# Mutations in a minibinder against Acidocella phosphoglycerate mutase

The binder covered a surface of Acidocella phosphoglycerate mutase formed by short helical stretches and neighbouring loops, with both charged and nonpolar side chains. All structures and binding effects described here were computed, and none was measured.

Target sequence: MALPARPFWFLRHGETDLNAARLAQGAGIDAGLNATGRAQAERAGPLLAGQEITAIIASPLQRARQTAEIINEFLRLPLSIEPDLREVAFGSMEGEPLLPWFPDWLEGRATPDGAESFAALTRRVETVLTRILKTQQGPVLLVAHGGVFRAMRELMGLPKEGRTAHALPIFCDHTGEGWQATSPDLGI

Starting binder sequence: MERREELREELEEFMEDFEEMLEDAAEKIENGDAVDPEKIIKIIRRYEKQFMKMLKEFEKELNR

Predicted complex (target, then binder):
Amino acid sequence: MALPARPFWFLRHGETDLNAARLAQGAGIDAGLNATGRAQAERAGPLLAGQEITAIIASPLQRARQTAEIINEFLRLPLSIEPDLREVAFGSMEGEPLLPWFPDWLEGRATPDGAESFAALTRRVETVLTRILKTQQGPVLLVAHGGVFRAMRELMGLPKEGRTAHALPIFCDHTGEGWQATSPDLGI
Amino acid sequence: MERREELREELEEFMEDFEEMLEDAAEKIENGDAVDPEKIIKIIRRYEKQFMKMLKEFEKELNR
């Protein structure tokens, strides 16, 4: 399945208390940023202000919306909410430690009760990302979640196992040789 | 034997994660951050529950 070959920026929301506690935080938990998470977003804003970005599109969950709002104090761009950028639903594992079940979920070997499978997440993300890339006027900034970016990496043909740092800008670009997802040195 | 080694590795990784969570919680208390003790207790209970599940699985494998 091929995504439109259009560049975009991705940013995982800042830290929440559940992240700090190392507990699973999917669509079933709508926690906001903690103090560290706000500081992370404040540092990311200036880094992105010098980049070509035409709009910000954020997940509806508080942690993503708050991150996008903080960053937009620096960027001053149109900001919209996209429900299908919300994190994966982890069902019965919401608020639970990630180990040992999470690797099995990522590899498609098991899906907790009430959760989205990794495949279902990937299909949801494929639909929304394809539409965004087809309709954007220029590169957008997507503010969403770790699970969502794992699905995006899968769609881009990139390894899905890597962790995504909170509020670290990632530039996704398709060259003639395939997709790349990089954290450029933005000179700050 | 392979299953026993897999369980040992999973338990080691889980215990490292649990220890890091406890260290992070203790650091917040030492720094005077506003910490809800009931929240910390709930987090610890979730880890204890998962730990007990892993121990029971390991015990079953040892008794096989």

The 64-residue starting design could not be placed reliably on the target. Each variant was built from the running best and compared with it.

## E2S and V35E

Both binder residues lay in loops, with no defined contacts. Predicted affinity increased, and the variant became the running best. Neither S2 nor E35 touched the target consistently, so the contacts did not explain the gain.

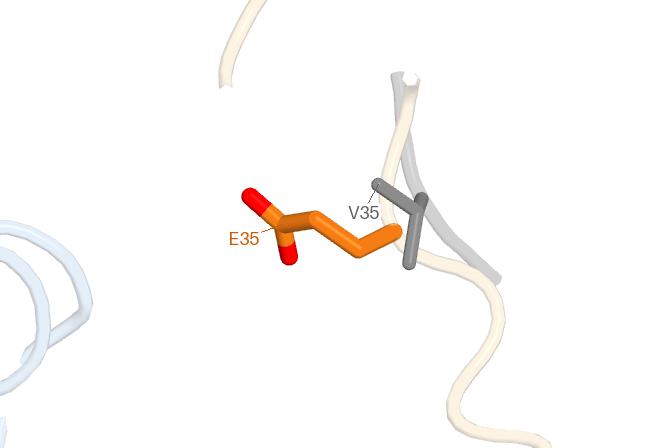
V35E, with no target residue near enough to draw; close-ups show old side chains in gray, new ones in orange and target residues in blue. Only one of the repeated predictions is pictured each time, with dashes for its possible hydrogen bonds; the discussion ignores those that don't recur across predictions.

## K28W and R46Q

K28, in the binder's first helix, grazed target E15, A20 and N34. R46, in the second, formed a salt bridge with target E96 and a hydrogen bond to the G95 backbone. Computed binding went down sharply, and both mutations were dropped. No reliable pose remained, perhaps because two positive charges had been removed near target glutamates.

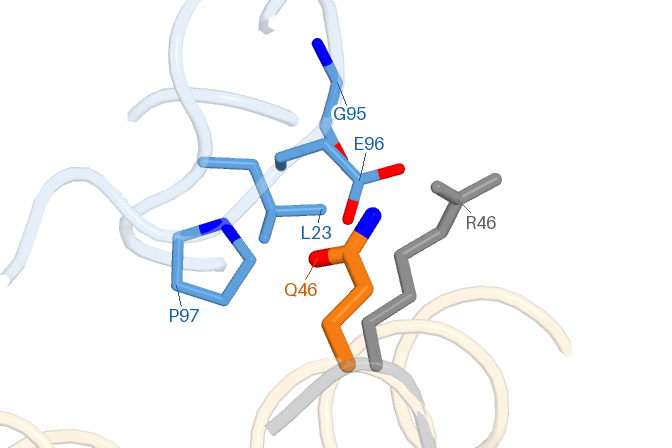
R46Q laid onto the earlier pose, beside target L23, G95, E96 and P97.

## E13D, D17T and K39F

Binder E13 brushed target L99, binder D17 paired with R22 and rested on L99, and binder K39 grazed the target's D17. The modelled interface improved, and all three mutations were kept. D13 still brushed L99, T17 lay against R22, and F39 sat on target D17. Closer packing may have outweighed the lost salt bridge.

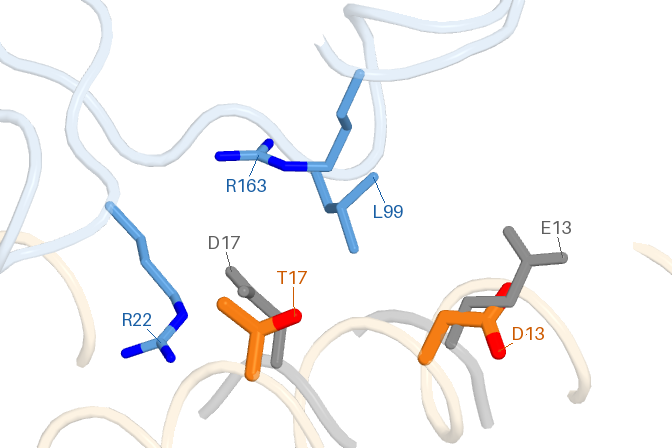
D17T and E13D near target R22, L99 and R163.

## R46I

Binder R46 now lay against target G95 and hydrogen-bonded to its backbone. Predicted affinity increased with this single mutation, which was carried forward. I46 met target L23 and P97 instead, suggesting that a compact hydrophobic side chain suited their nonpolar surfaces better than a long, charged one.

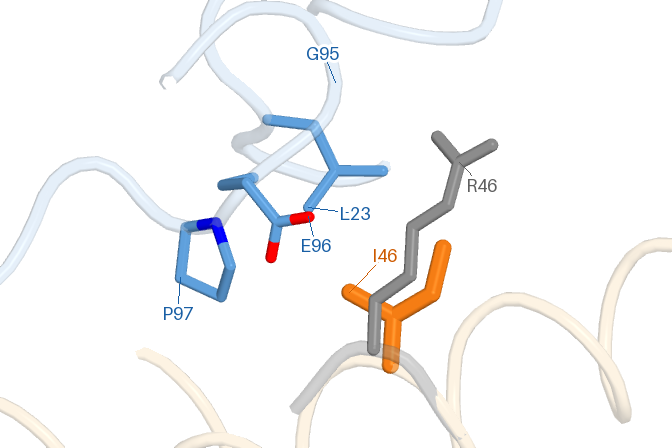
R46I among target L23, G95, E96 and P97.

## F14R, T17I and I43L

Binder F14 covered target P97 and L99, T17 touched R22, and I43 rested on A21. The modelled interface deteriorated severely, and the variant was discarded. Its placement became uncertain. Putting a charge against nonpolar proline and leucine was a plausible cause, though the other mutations could have contributed.

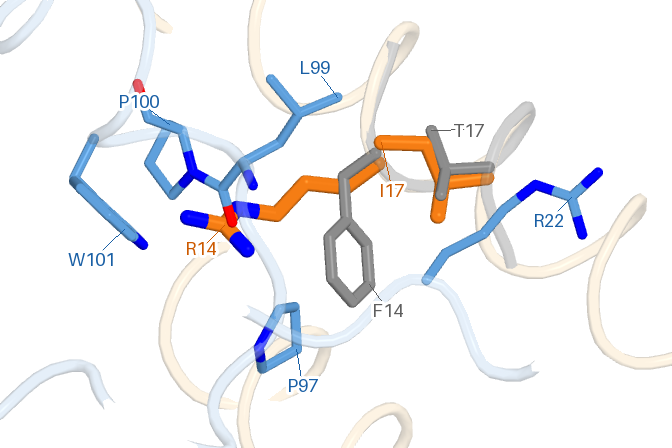
F14R and T17I laid onto the earlier pose, near target R22, P97 and L99.

## K28R, I43A and Y47H

Binder K28 lightly touched target E15, A20 and N34, and I43 lay on A21. Y47 contacted L23 and P97 and hydrogen-bonded to the backbone of A21 and R22. Computed binding went up, giving a new running best.

R28 formed a salt bridge with target E15, while A43 only skimmed A21 and L23. H47 kept the A21 hydrogen bond and nestled against R22, L23 and P97, and binder F39 gained contact with L18 and A21. The charge pair and a closer fit from smaller side chains may both have helped.

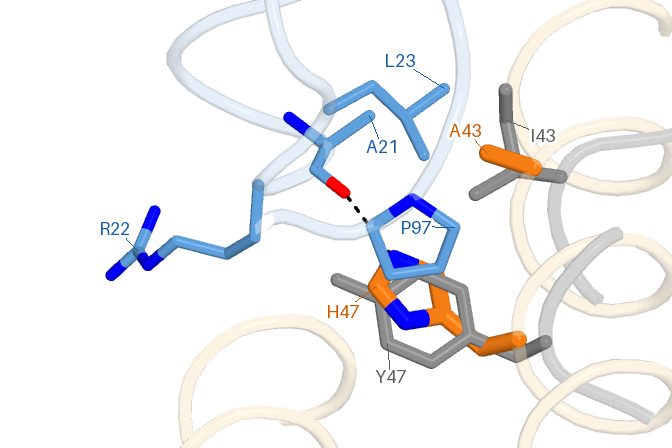
Y47H and I43A beside target A21, R22, L23 and P97.

## E10I, A43M and I46M

Binder E10 rested on target P100, A43 skimmed A21 and L23, and I46 contacted L23 and P97. Predicted affinity fell steeply, so the running best stood. The model gave no dependable pose. Long methionines may have fitted poorly around target L23, although their effect could not be separated from that of E10I.

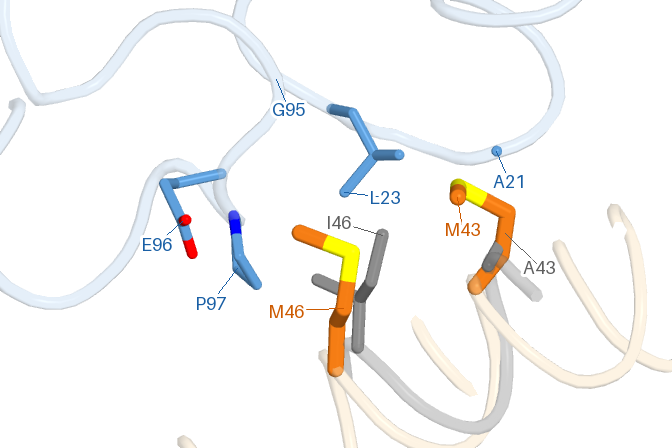
I46M and A43M near target A21, L23 and P97.

## F14G, T17S and A43F

Binder F14 lay over target P97 and L99, T17 against R22, and A43 near A21 and L23. Computed binding dropped heavily, and none of the mutations was retained. The binder lacked a settled position. Glycine would remove nonpolar contact and could weaken the helix, while phenylalanine might crowd position 43.

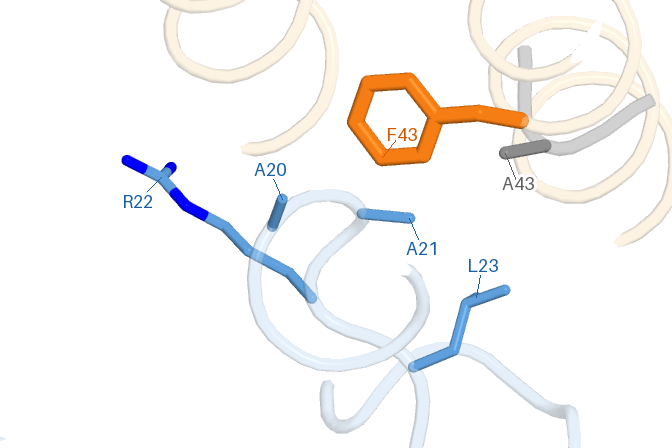
A43F beside target A20, A21, R22 and L23.

## M21F and I46F

Binder M21 touched target A21 and R22, and I46 touched L23 and P97. The modelled interface deteriorated greatly, leaving the running best unchanged. No trustworthy pose emerged. A rigid ring may have been too bulky at position 46, but the pair did not isolate either mutation.

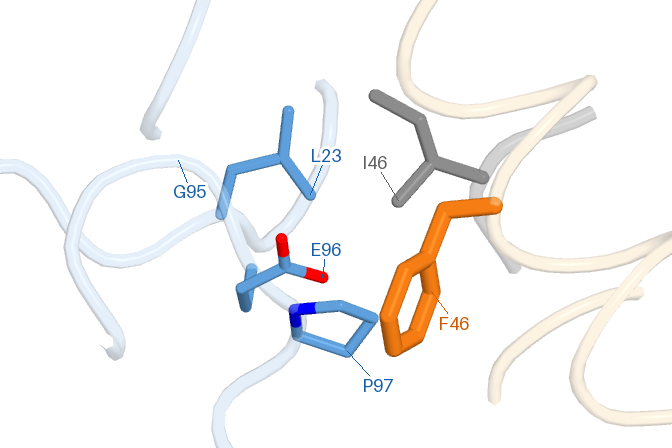
I46F among target L23, G95, E96 and P97.

## D24Y and I46M

Binder D24 formed a salt bridge with target R22, while I46 sat on L23 and P97. Predicted affinity decreased, and the pair was set aside. Y24 lay on target A20 and A21, M46 shifted to E96, and binder E35 was no longer close to the like-charged target D17. Losing the nonpolar contacts at position 46, the salt bridge, or both probably outweighed that relief.

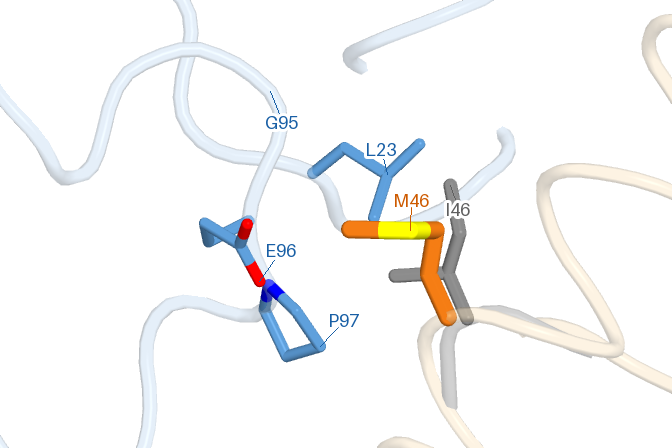
I46M beside target L23, G95, E96 and P97.

## E10Q, D36E and H47Q

Binder E10 touched target P100, and loop residue D36 had no consistent partner. H47 hydrogen-bonded to the target A21 backbone and contacted R22, L23 and P97. Computed binding went far down, and the variant was not kept. The pose became unreliable, possibly because flexible glutamine could not replace a flat ring at position 47.

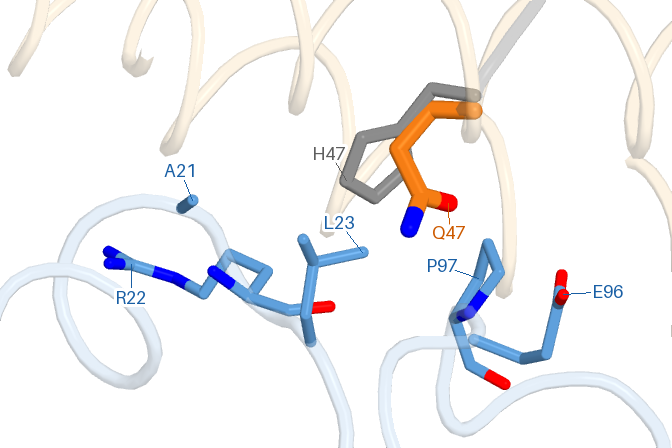
H47Q laid onto the earlier pose, near target A21, R22, L23 and P97.

## D13L, D24Q and R28Y

Binder D13 grazed target L99, while D24 and R28 formed salt bridges with R22 and E15, respectively. There was a large decrease in predicted affinity, and the running best was retained.

L13 lay against target L99, Q24 touched A20 and hydrogen-bonded to R22, and Y28 hydrogen-bonded to E15. Binder H47 also gained a bond to the R22 backbone. These neutral contacts apparently could not make up for losing both charge pairs together.

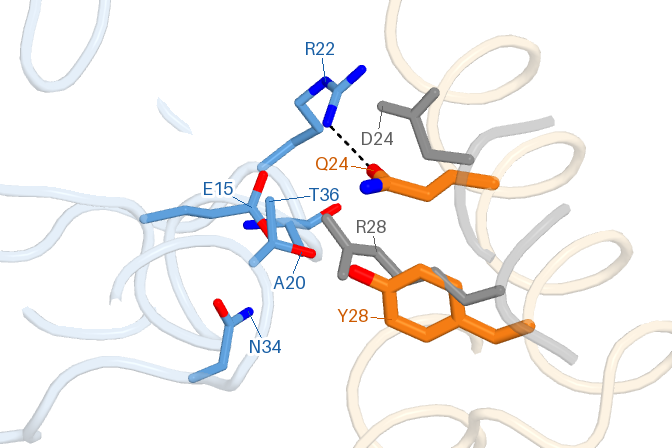
R28Y and D24Q near target E15, A20 and R22.

## F14K and D24E

Binder F14 covered target P97 and L99, and D24 paired with R22. The modelled interface deteriorated markedly, and both mutations were abandoned. The binder could no longer be placed with confidence. Since D24E conserved its charge, the loss of the F14 ring was the likelier cause.

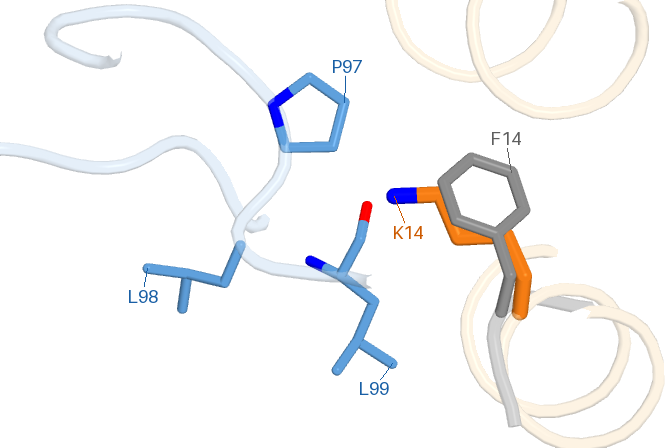
F14K laid onto the earlier pose, beside target P97, L98 and L99.

## M54N

M54, in the binder's second helix, rested against target P100. Computed binding fell sharply with this mutation alone, so methionine stayed. N54 made only glancing contact with P100, and was presumably too short and polar to cover the proline ring.

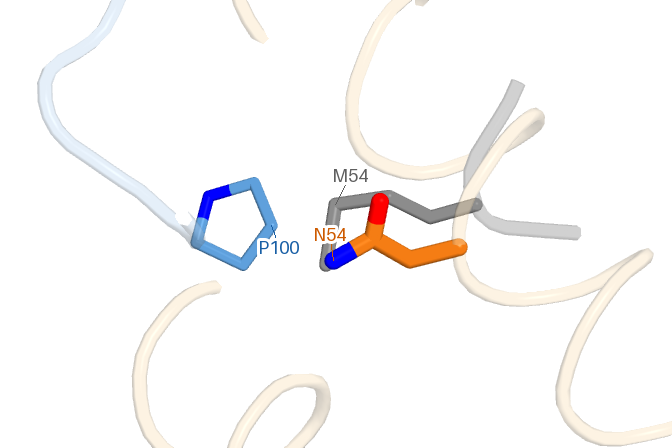
M54N beside target P100.

## Q50M

Binder Q50 lay against target P97. Predicted affinity was essentially unchanged, and glutamine was retained. M50 reached both P97 and P100, but the added contact brought no evident benefit, suggesting that this position did not need a hydrophobic side chain.

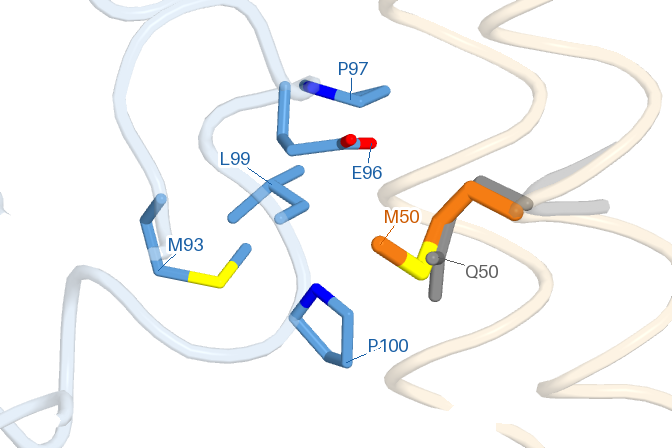
Q50M near target E96, P97, L99 and P100.

## M21F and D24Q

Binder M21 contacted target A21 and R22, and D24 formed a salt bridge with R22. Computed binding went up, and both mutations were adopted. F21 lay on target A21 and Q24 hydrogen-bonded to the A20 backbone, although binder D36 now approached the like-charged target D17.

The ring contact and backbone bond may together have compensated for the salt bridge. Each mutation had appeared in a much poorer variant, which pointed to I46F, and to R28Y or D13L, as likelier causes of those losses.

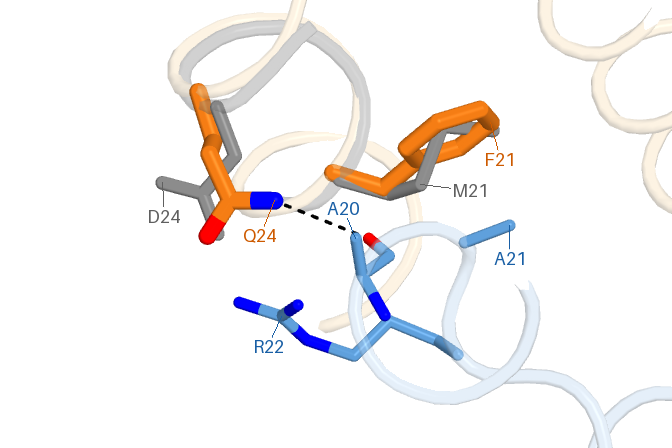
M21F and D24Q beside target A20, A21 and R22.

## The final design

This last variant was the best overall, with a confidently modelled interface and far higher predicted affinity than the start. It carried E2S, E13D, D17T, M21F, D24Q, K28R, V35E, K39F, I43A, R46I and Y47H.

Final binder sequence: MSRREELREELEDFMETFEEFLEQAAERIENGDAEDPEFIIKAIRIHEKQFMKMLKEFEKELNR

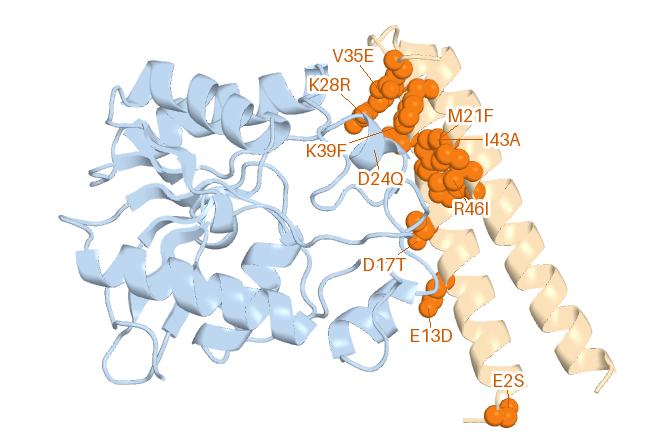
The final complex, with the target pale blue, the binder pale orange and side chains that differ from the start as orange spheres.

## What the predictions favor

The predictions favored nonpolar cover of target L23, P97, L99 and P100 by binder F14, I46 and M54, with single mutations supporting the last two. Around target L18 to L23, they favored rings at binder positions 21, 39 and 47, threonine at 17, a small residue at 43, and backbone hydrogen bonds from Q24 and H47. Arginine at 28 complemented target E15. These preferences came from combined mutations and were less certain. Position 50 accepted glutamine or methionine.

The predictions argued against shortening M54 to a polar residue and, more tentatively, against charge or glycine at 14, aromatics at 28, glutamine at 47, and methionine or phenylalanine at 43 or 46. Binder E35 and D36 remained near target D17, a possible repulsion whose cost was not isolated.